The target was the phage integrase central domain-containing protein from Orientia tsutsugamushi: MRNRIKERERKANDITFKELCYKYIEEYAKIYTINWQKDAARIYNYGKLLFLKKIREIKRNDIEQIFNDISQDGKYATANQFLVTLSSIFNKAIKWELIDRNPTLRIDINTKCKQEKDV

The starting design was a 72-residue minibinder: MSILESVDSLLSEDTSEDDLEQLEKVFGPEGGYFSYLKRIIKENPNDEKIQKIAKTALYEYMSKMVRINFLQ

Predicted complex (target, then binder):
Amino acid sequence: MRNRIKERERKANDITFKELCYKYIEEYAKIYTINWQKDAARIYNYGKLLFLKKIREIKRNDIEQIFNDISQDGKYATANQFLVTLSSIFNKAIKWELIDRNPTLRIDINTKCKQEKDV
Amino acid sequence: MSILESVDSLLSEDTSEDDLEQLEKVFGPEGGYFSYLKRIIKENPNDEKIQKIAKTALYEYMSKMVRINFLQ
């Protein structure tokens, strides 16, 4: 009984990634971060493929494929920043009780971005 | 966070060229208002009234564009 009630509440709150991103920008990033505009740009340009997916349907592999595509273009710092932004978004989704787990966990970042900064 | 601090950080040298490219793709269609406001800010570095007005307008424009692009 109690588990069925929690499942129905989760299904009623199962929003798209686009809706989650808007909530994140308006309710968190604009309030607590200095550069919410960069977050918005990264999300729109690189996260667009995920927009129509329900957030509970987004798996690590979906995010890792985007991360790898950005990295294959040689944009290692951008790929890392995208991953950090998405991790922050999904951590807020957990706090808001919209999902149970952050799908970005255990995706390794690029270490080559330090070499780009040395120039 | 203040509006002016947010815009100053965004337009600072710490913003990478790829970040600038991404910002232009979302907020700055060719010949748009985003580019105009950035130019006003850059070209009037010592006019505190222009700085405040243009940076506030830029912030509000970007906020409007997020609403348009993410809700509509």

The site was mostly helical. Binder helix 1 lay along target Ile34 to Lys38, helix 2 faced Ala41 to Tyr46 and Lys75, and helix 4 covered a hydrophobic patch including Tyr22, Ile25, Trp36 and Tyr44. All structures and mutation effects here were computed, and none was measured.

## Variant 1: position 18

Aspartate 18 to isoleucine appeared to compromise predicted binding severely. On helix 2, Asp18 had formed a salt bridge with target Lys75 and a hydrogen bond to Thr78. Isoleucine can make neither, which probably explains why no reliable binding pose emerged. The starting design remained the incumbent, the best so far.

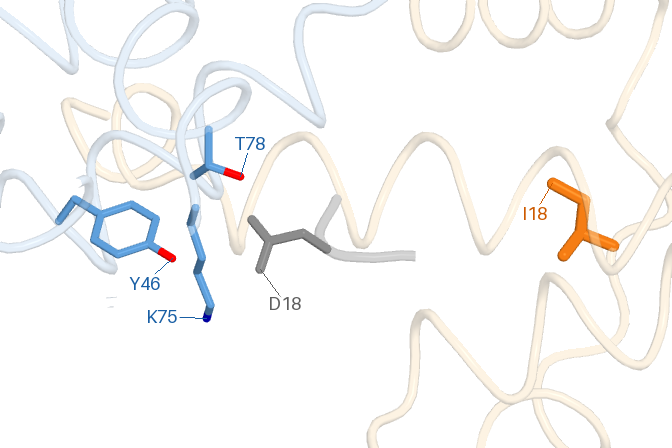
Aspartate 18 to isoleucine, overlaid on the earlier pose near target Tyr46, Lys75 and Thr78, with the old side chain gray, the new one orange and target residues blue. Only one of the repeated predictions is pictured each time, with dashes for its possible hydrogen bonds; the text counts only contacts that most of the models share.

## Variant 2: positions 19, 23 and 59

With aspartate 19 to tyrosine, leucine 23 to tyrosine and tyrosine 59 to leucine, predicted affinity fell sharply. The mutations removed the charge that paired with target Arg42, added bulk against Gln37 and Ala41, and took away the hydroxyl available to Trp36. Without a dependable structure, the blame could not be divided.

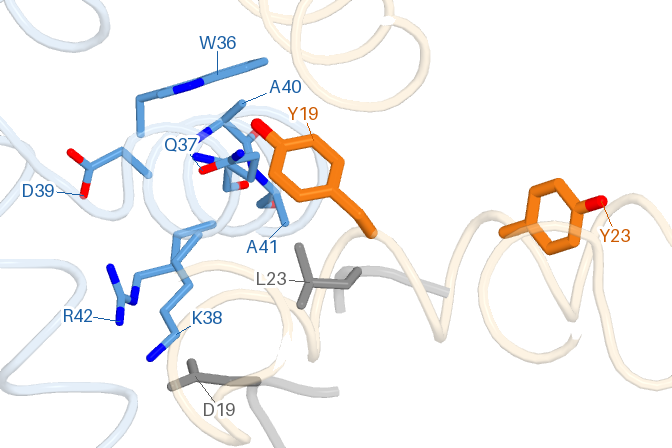
Tyrosines at 19 and 23, overlaid on the earlier pose beside target Trp36 to Arg42.

## Variant 3: positions 22, 27 and 59

As for glutamine 22 to leucine, phenylalanine 27 to leucine and tyrosine 59 to tryptophan, the binder was expected to bind far worse, and its placement was uncertain. Gln22 had hydrogen-bonded to target Asn45 and Tyr46, which a leucine side chain cannot do. Phe27 had only grazed target Gln37, while Tyr59 had rested on Trp36. Any of the three could have contributed.

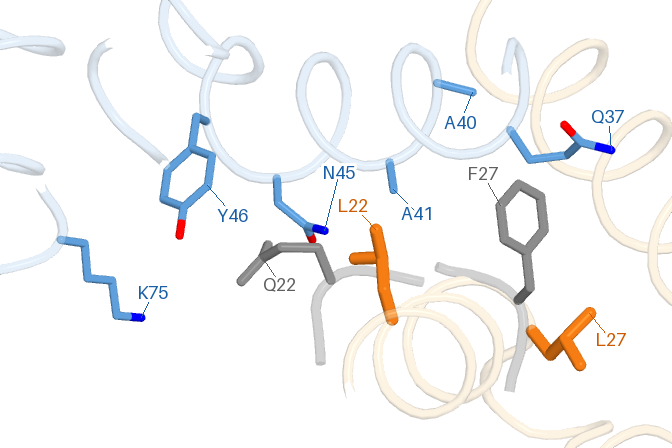
Leucines at 22 and 27, overlaid on the earlier pose near target Gln37, Asn45 and Tyr46.

## Variant 4: positions 22, 25 and 63

Glutamine 22 to glutamate, lysine 25 to methionine and serine 63 to leucine appeared to damage predicted binding badly. Glutamate lacks the amide donor that Gln22 offered near target Asn45 and Tyr46, and leucine cannot repeat Ser63's hydrogen bond to target Lys30. Lys25 had simply leaned on target Asn45. Lost polar pairing was a plausible cause, though no trustworthy pose was available to check.

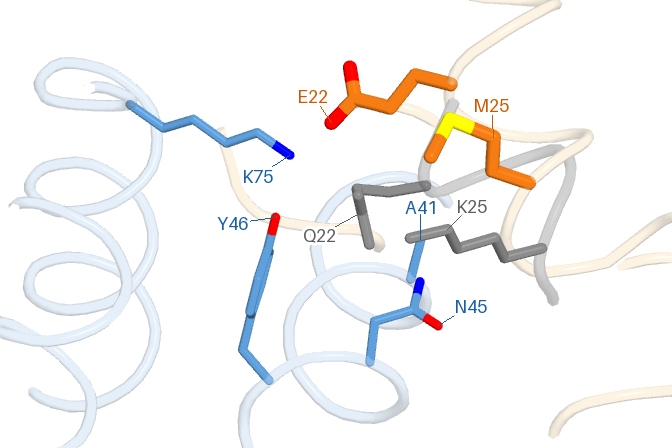
Glutamate 22 and methionine 25, overlaid on the earlier pose near target Asn45 and Tyr46.

## Variant 5: position 23

For the leucine 23 to valine variant, predicted affinity dropped steeply. Leu23 had lain against target Gln37 and Ala41. Valine touched Lys38 and Ala41 instead, and binder Lys25 lost contact with target Asn45. The shorter, beta-branched side chain may have seated helix 2 less well.

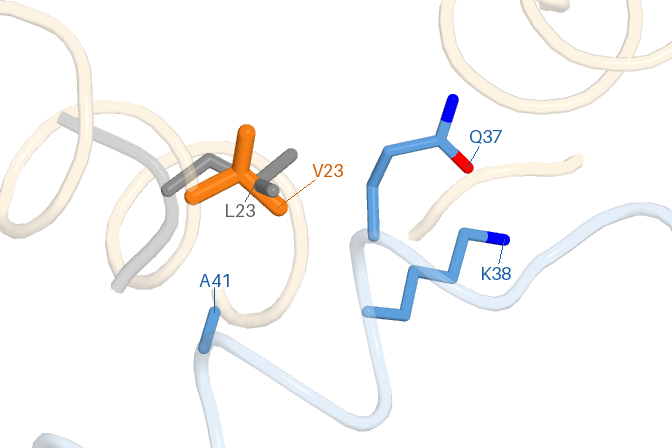
Leucine 23 to valine, with target Gln37, Lys38 and Ala41.

## Variant 6: position 62

With methionine 62 to glutamine, the binder ended up much weaker in prediction and had no credible pose. Met62, on helix 4, had pressed against target Gln37. Glutamine is similar in length but polar, suggesting that this spot needed a hydrophobic side chain despite its polar partner.

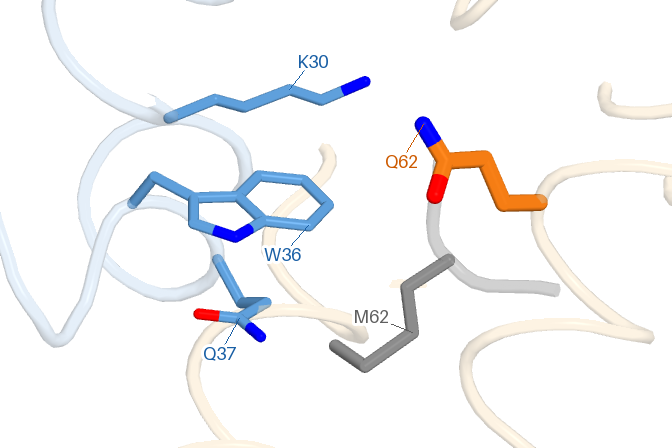
Methionine 62 to glutamine, overlaid on the earlier pose near target Lys30, Trp36 and Gln37.

## Variant 7: positions 1, 5 and 9

Methionine 1 to tyrosine, glutamate 5 to tyrosine and serine 9 to threonine appeared neutral for predicted binding. Position 1 lost its hold on target Ile34 while Tyr5 gained one. Thr9 touched target Asn35 but lacked serine's hydrogen bond to it and its contact with Ile34. This edge was either tolerant or the changes offset each other. The starting design stayed the incumbent.

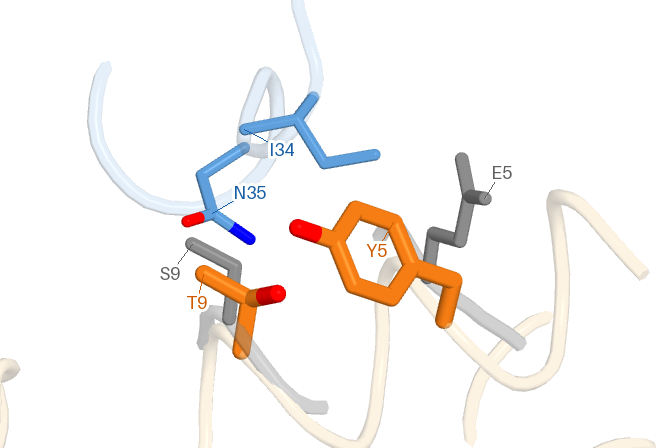
Serine 9 to threonine and glutamate 5 to tyrosine, with target Ile34 and Asn35.

## Variant 8: positions 14, 21 and 26

For aspartate 14 to asparagine, glutamate 21 to aspartate and valine 26 to leucine, computed affinity fell far below the incumbent's. The two acids had only brushed target Lys38 and Lys75, respectively, while Val26 had sat on Ala41 and Tyr44. The variant could not be placed reliably, and those contacts did not explain so large a loss.

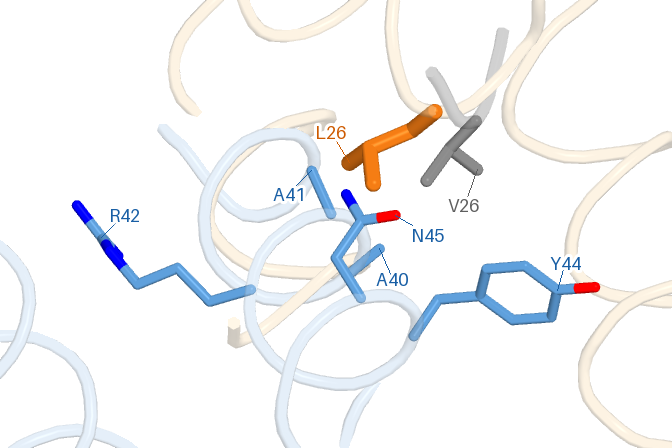
Valine 26 to leucine, overlaid on the earlier pose near target Ala41 and Tyr44.

## Variant 9: position 69

As for asparagine 69 to tyrosine, the binder was predicted to bind better. Both residues lay against target Tyr44 from the end of helix 4, but an aromatic ring probably covered it more fully than a small amide did. This variant became the incumbent.

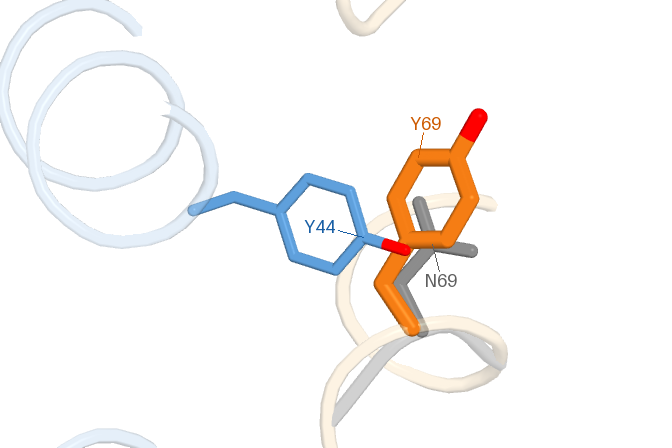
Asparagine 69 to tyrosine, with target Tyr44.

## Variant 10: position 69

Tyrosine 69 to alanine appeared to weaken predicted binding. Alanine still reached target Tyr44, and binder Leu23 picked up contact with target Ala41. With tyrosine ahead of both asparagine and alanine, the amount of surface covered seemed to matter. Tyr69 was kept.

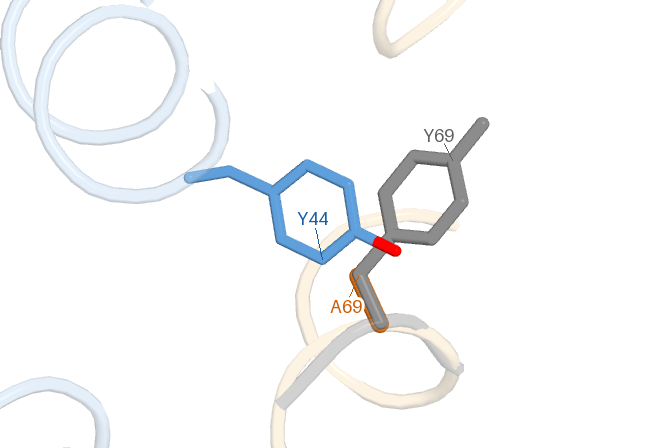
Tyrosine 69 to alanine, with target Tyr44.

## Variant 11: positions 19, 59 and 70

With aspartate 19 to threonine, tyrosine 59 to arginine and phenylalanine 70 to tyrosine, predicted affinity plunged. In the incumbent, Asp19 paired with target Lys38 and Arg42, Tyr59 lay on Trp36, and Phe70 nestled among Cys21, Tyr22, Ile25, Ile43, Tyr44 and Phe51. Losing the acid, adding a cation near target Lys30 or burying a hydroxyl could each have hurt, but no convincing pose resulted.

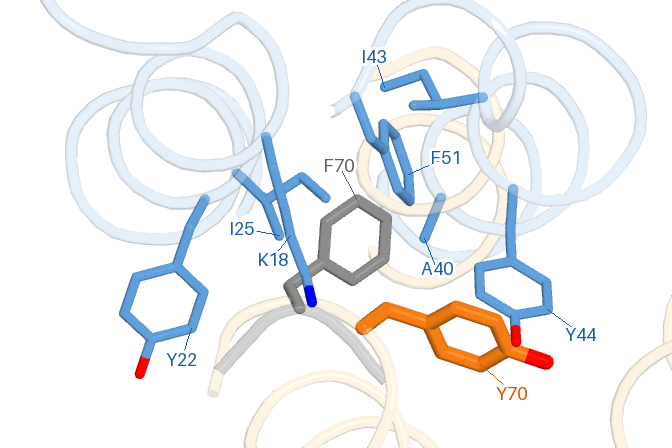
Phenylalanine 70 to tyrosine, overlaid on the earlier pose among target Tyr22, Ile25, Ile43, Tyr44 and Phe51.

## Variant 12: position 19

With aspartate 19 to glutamate, the binder ended up with stronger predicted binding. The salt bridges to target Lys38 and Arg42 persisted, while binder Glu21 lost one to target Lys75. The contacts alone did not explain the gain, though the longer side chain may have met its partners at a better angle. Glu19 joined Tyr69 in the incumbent.

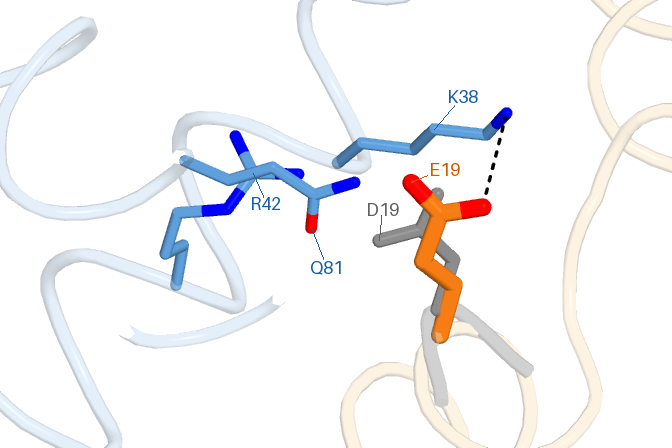
Aspartate 19 to glutamate, with target Lys38, Arg42 and Gln81.

## Variant 13: positions 22, 62 and 69

Glutamine 22 to leucine, methionine 62 to lysine and tyrosine 69 to methionine appeared to impair predicted binding heavily, leaving the pose unresolved. The variant put a nonpolar group by target Asn45 and Tyr46, a charge by Gln37, and no ring against Tyr44. Earlier single mutations made positions 62 and 69 plausible culprits, without clearing 22.

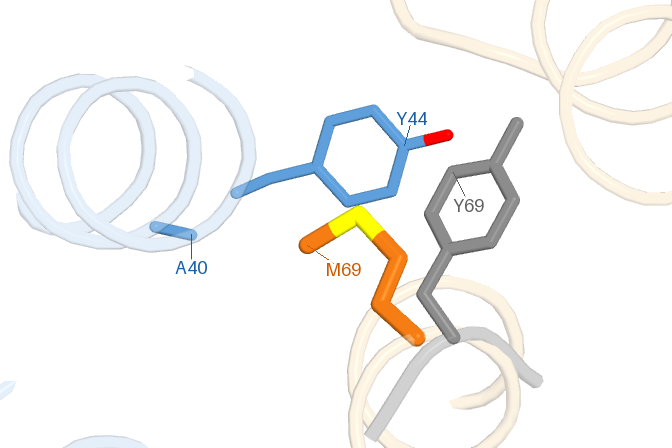
Tyrosine 69 to methionine, with target Ala40 and Tyr44.

## Variant 14: positions 26, 66 and 71

For valine 26 to phenylalanine, valine 66 to phenylalanine and leucine 71 to lysine, predicted affinity rose. Phe26 kept target Ala41 and Tyr44 and added Ala40. Phe66 extended from target Tyr22 and Ile25 to Glu26, Trp36 and Ala40. Lys71, in the tail, touched target Tyr22 as leucine had.

Elsewhere, binder Glu19 gained a hydrogen bond to target Gln81, Asp18 settled against Lys75 and Met62 reached Trp36, while Phe70 left Ile25. The rings probably filled spare room over the small Ala40, but no mutation was tested alone. All three were carried forward.

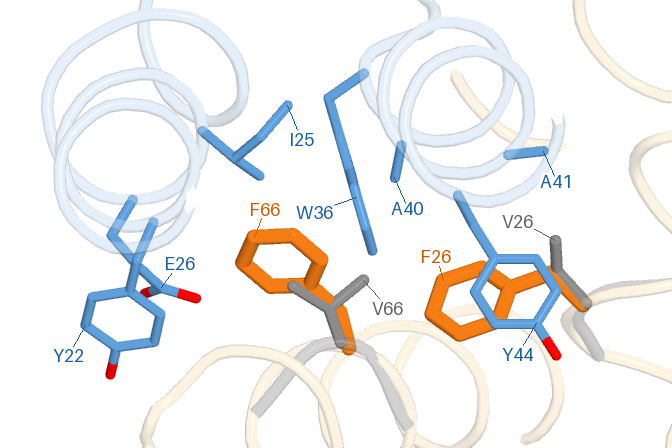
Phenylalanines at 66 and 26, with target Tyr22, Ile25, Trp36, Ala40 and Tyr44.

## Variant 15: position 25

As for lysine 25 to glutamine, the binder was expected to bind about as well as before. Both side chains rested on target Asn45, so the charge seemed dispensable. The incumbent kept lysine.

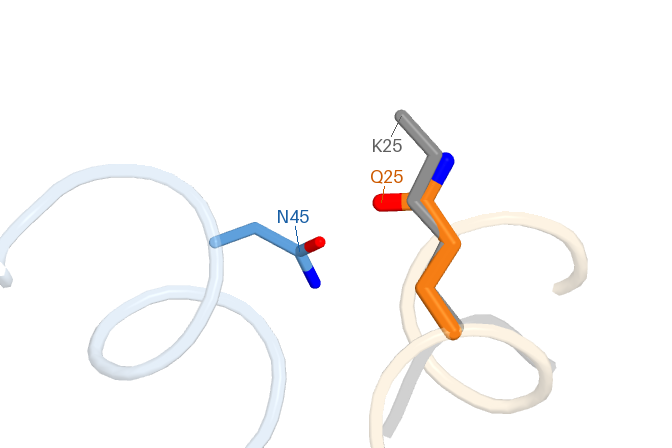
Lysine 25 to glutamine, with target Asn45.

## Variant 16: positions 15, 19 and 26

Threonine 15 to isoleucine, glutamate 19 to aspartate and phenylalanine 26 to valine appeared to reduce predicted binding. In the loop, Ile15 touched target Lys38 without threonine's hydrogen bond. Asp19 kept its salt bridges but lost target Gln81, and Val26 withdrew from Ala40, which binder Phe70 now touched. Backbone hydrogen bonds from binder Ser6 and Tyr69 also disappeared. The result fitted the earlier gains without isolating a cause.

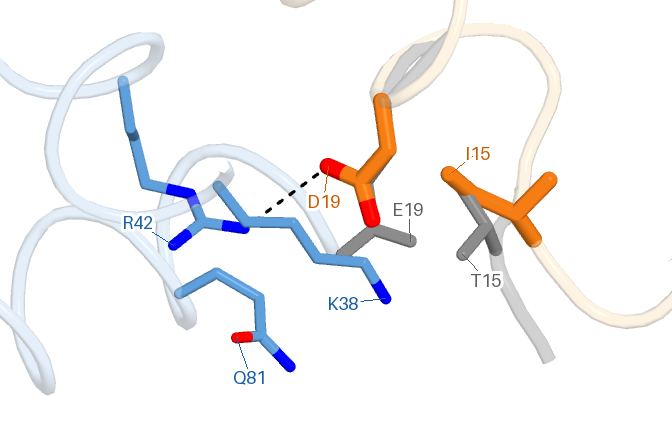
Glutamate 19 to aspartate and threonine 15 to isoleucine, with target Lys38, Arg42 and Gln81.

## Variant 17: positions 27, 59 and 67

For phenylalanine 27 to tyrosine, tyrosine 59 to asparagine and arginine 67 to glutamine, computed affinity fell markedly. Tyr27 no longer held target Gln37, and binder Leu23 lost it too. Asn59 gave up tyrosine's hydrogen bond and packing with target Trp36. Gln67 escaped an unfavorable approach to target Lys30, but forfeited the Glu26 salt bridge and only skimmed Tyr22. These losses probably accumulated.

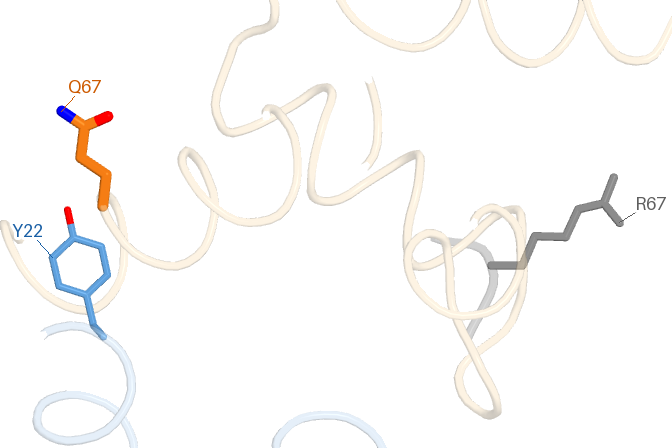
Arginine 67 to glutamine beside target Tyr22, with the old binder overlaid on the new pose.

## What the predictions favor

The best design was variant 14, carrying Glu19, Phe26, Phe66, Tyr69 and Lys71. It had a confidently modelled interface and far better predicted binding than the start: MSILESVDSLLSEDTSEDELEQLEKFFGPEGGYFSYLKRIIKENPNDEKIQKIAKTALYEYMSKMFRIYFKQ

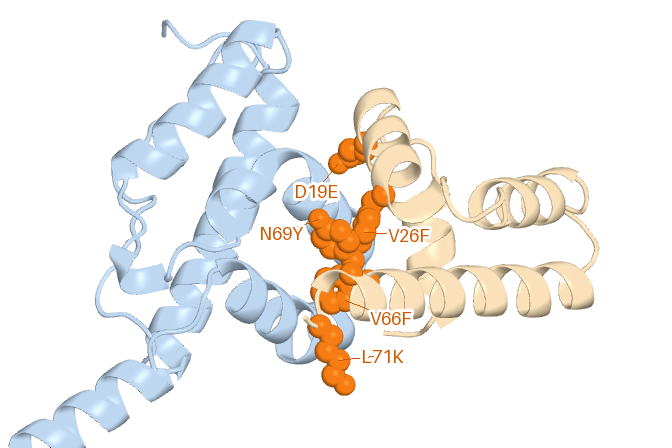
The final complex, with the target pale blue, the binder pale orange and side chains that differ from the start as orange spheres.

The predictions favored aromatic coverage of the target's hydrophobic patch. Binder Tyr69 over target Tyr44 had the clearest support, and in the final design it also reached Lys18 and Phe51. Binder Phe26 and Phe66 converged on target Ala40, with Phe70 set among Tyr22, Ile43 and Phe51. Around target Gln37, the preferred binder residues were leucine at 23 and methionine at 62.

They also favored acids facing the target's basic residues: binder aspartate 18 for Lys75, and glutamate 19 for Lys38 and Arg42. Binder Gln22 and Tyr59 looked worth keeping, since every variant replacing either fared much worse, although always alongside other mutations. Position 25, and perhaps the N-terminal edge, offered some freedom. The changes to avoid were a hydrophobic residue at 18, a shorter one at 23, a polar one at 62 and a small one at 69.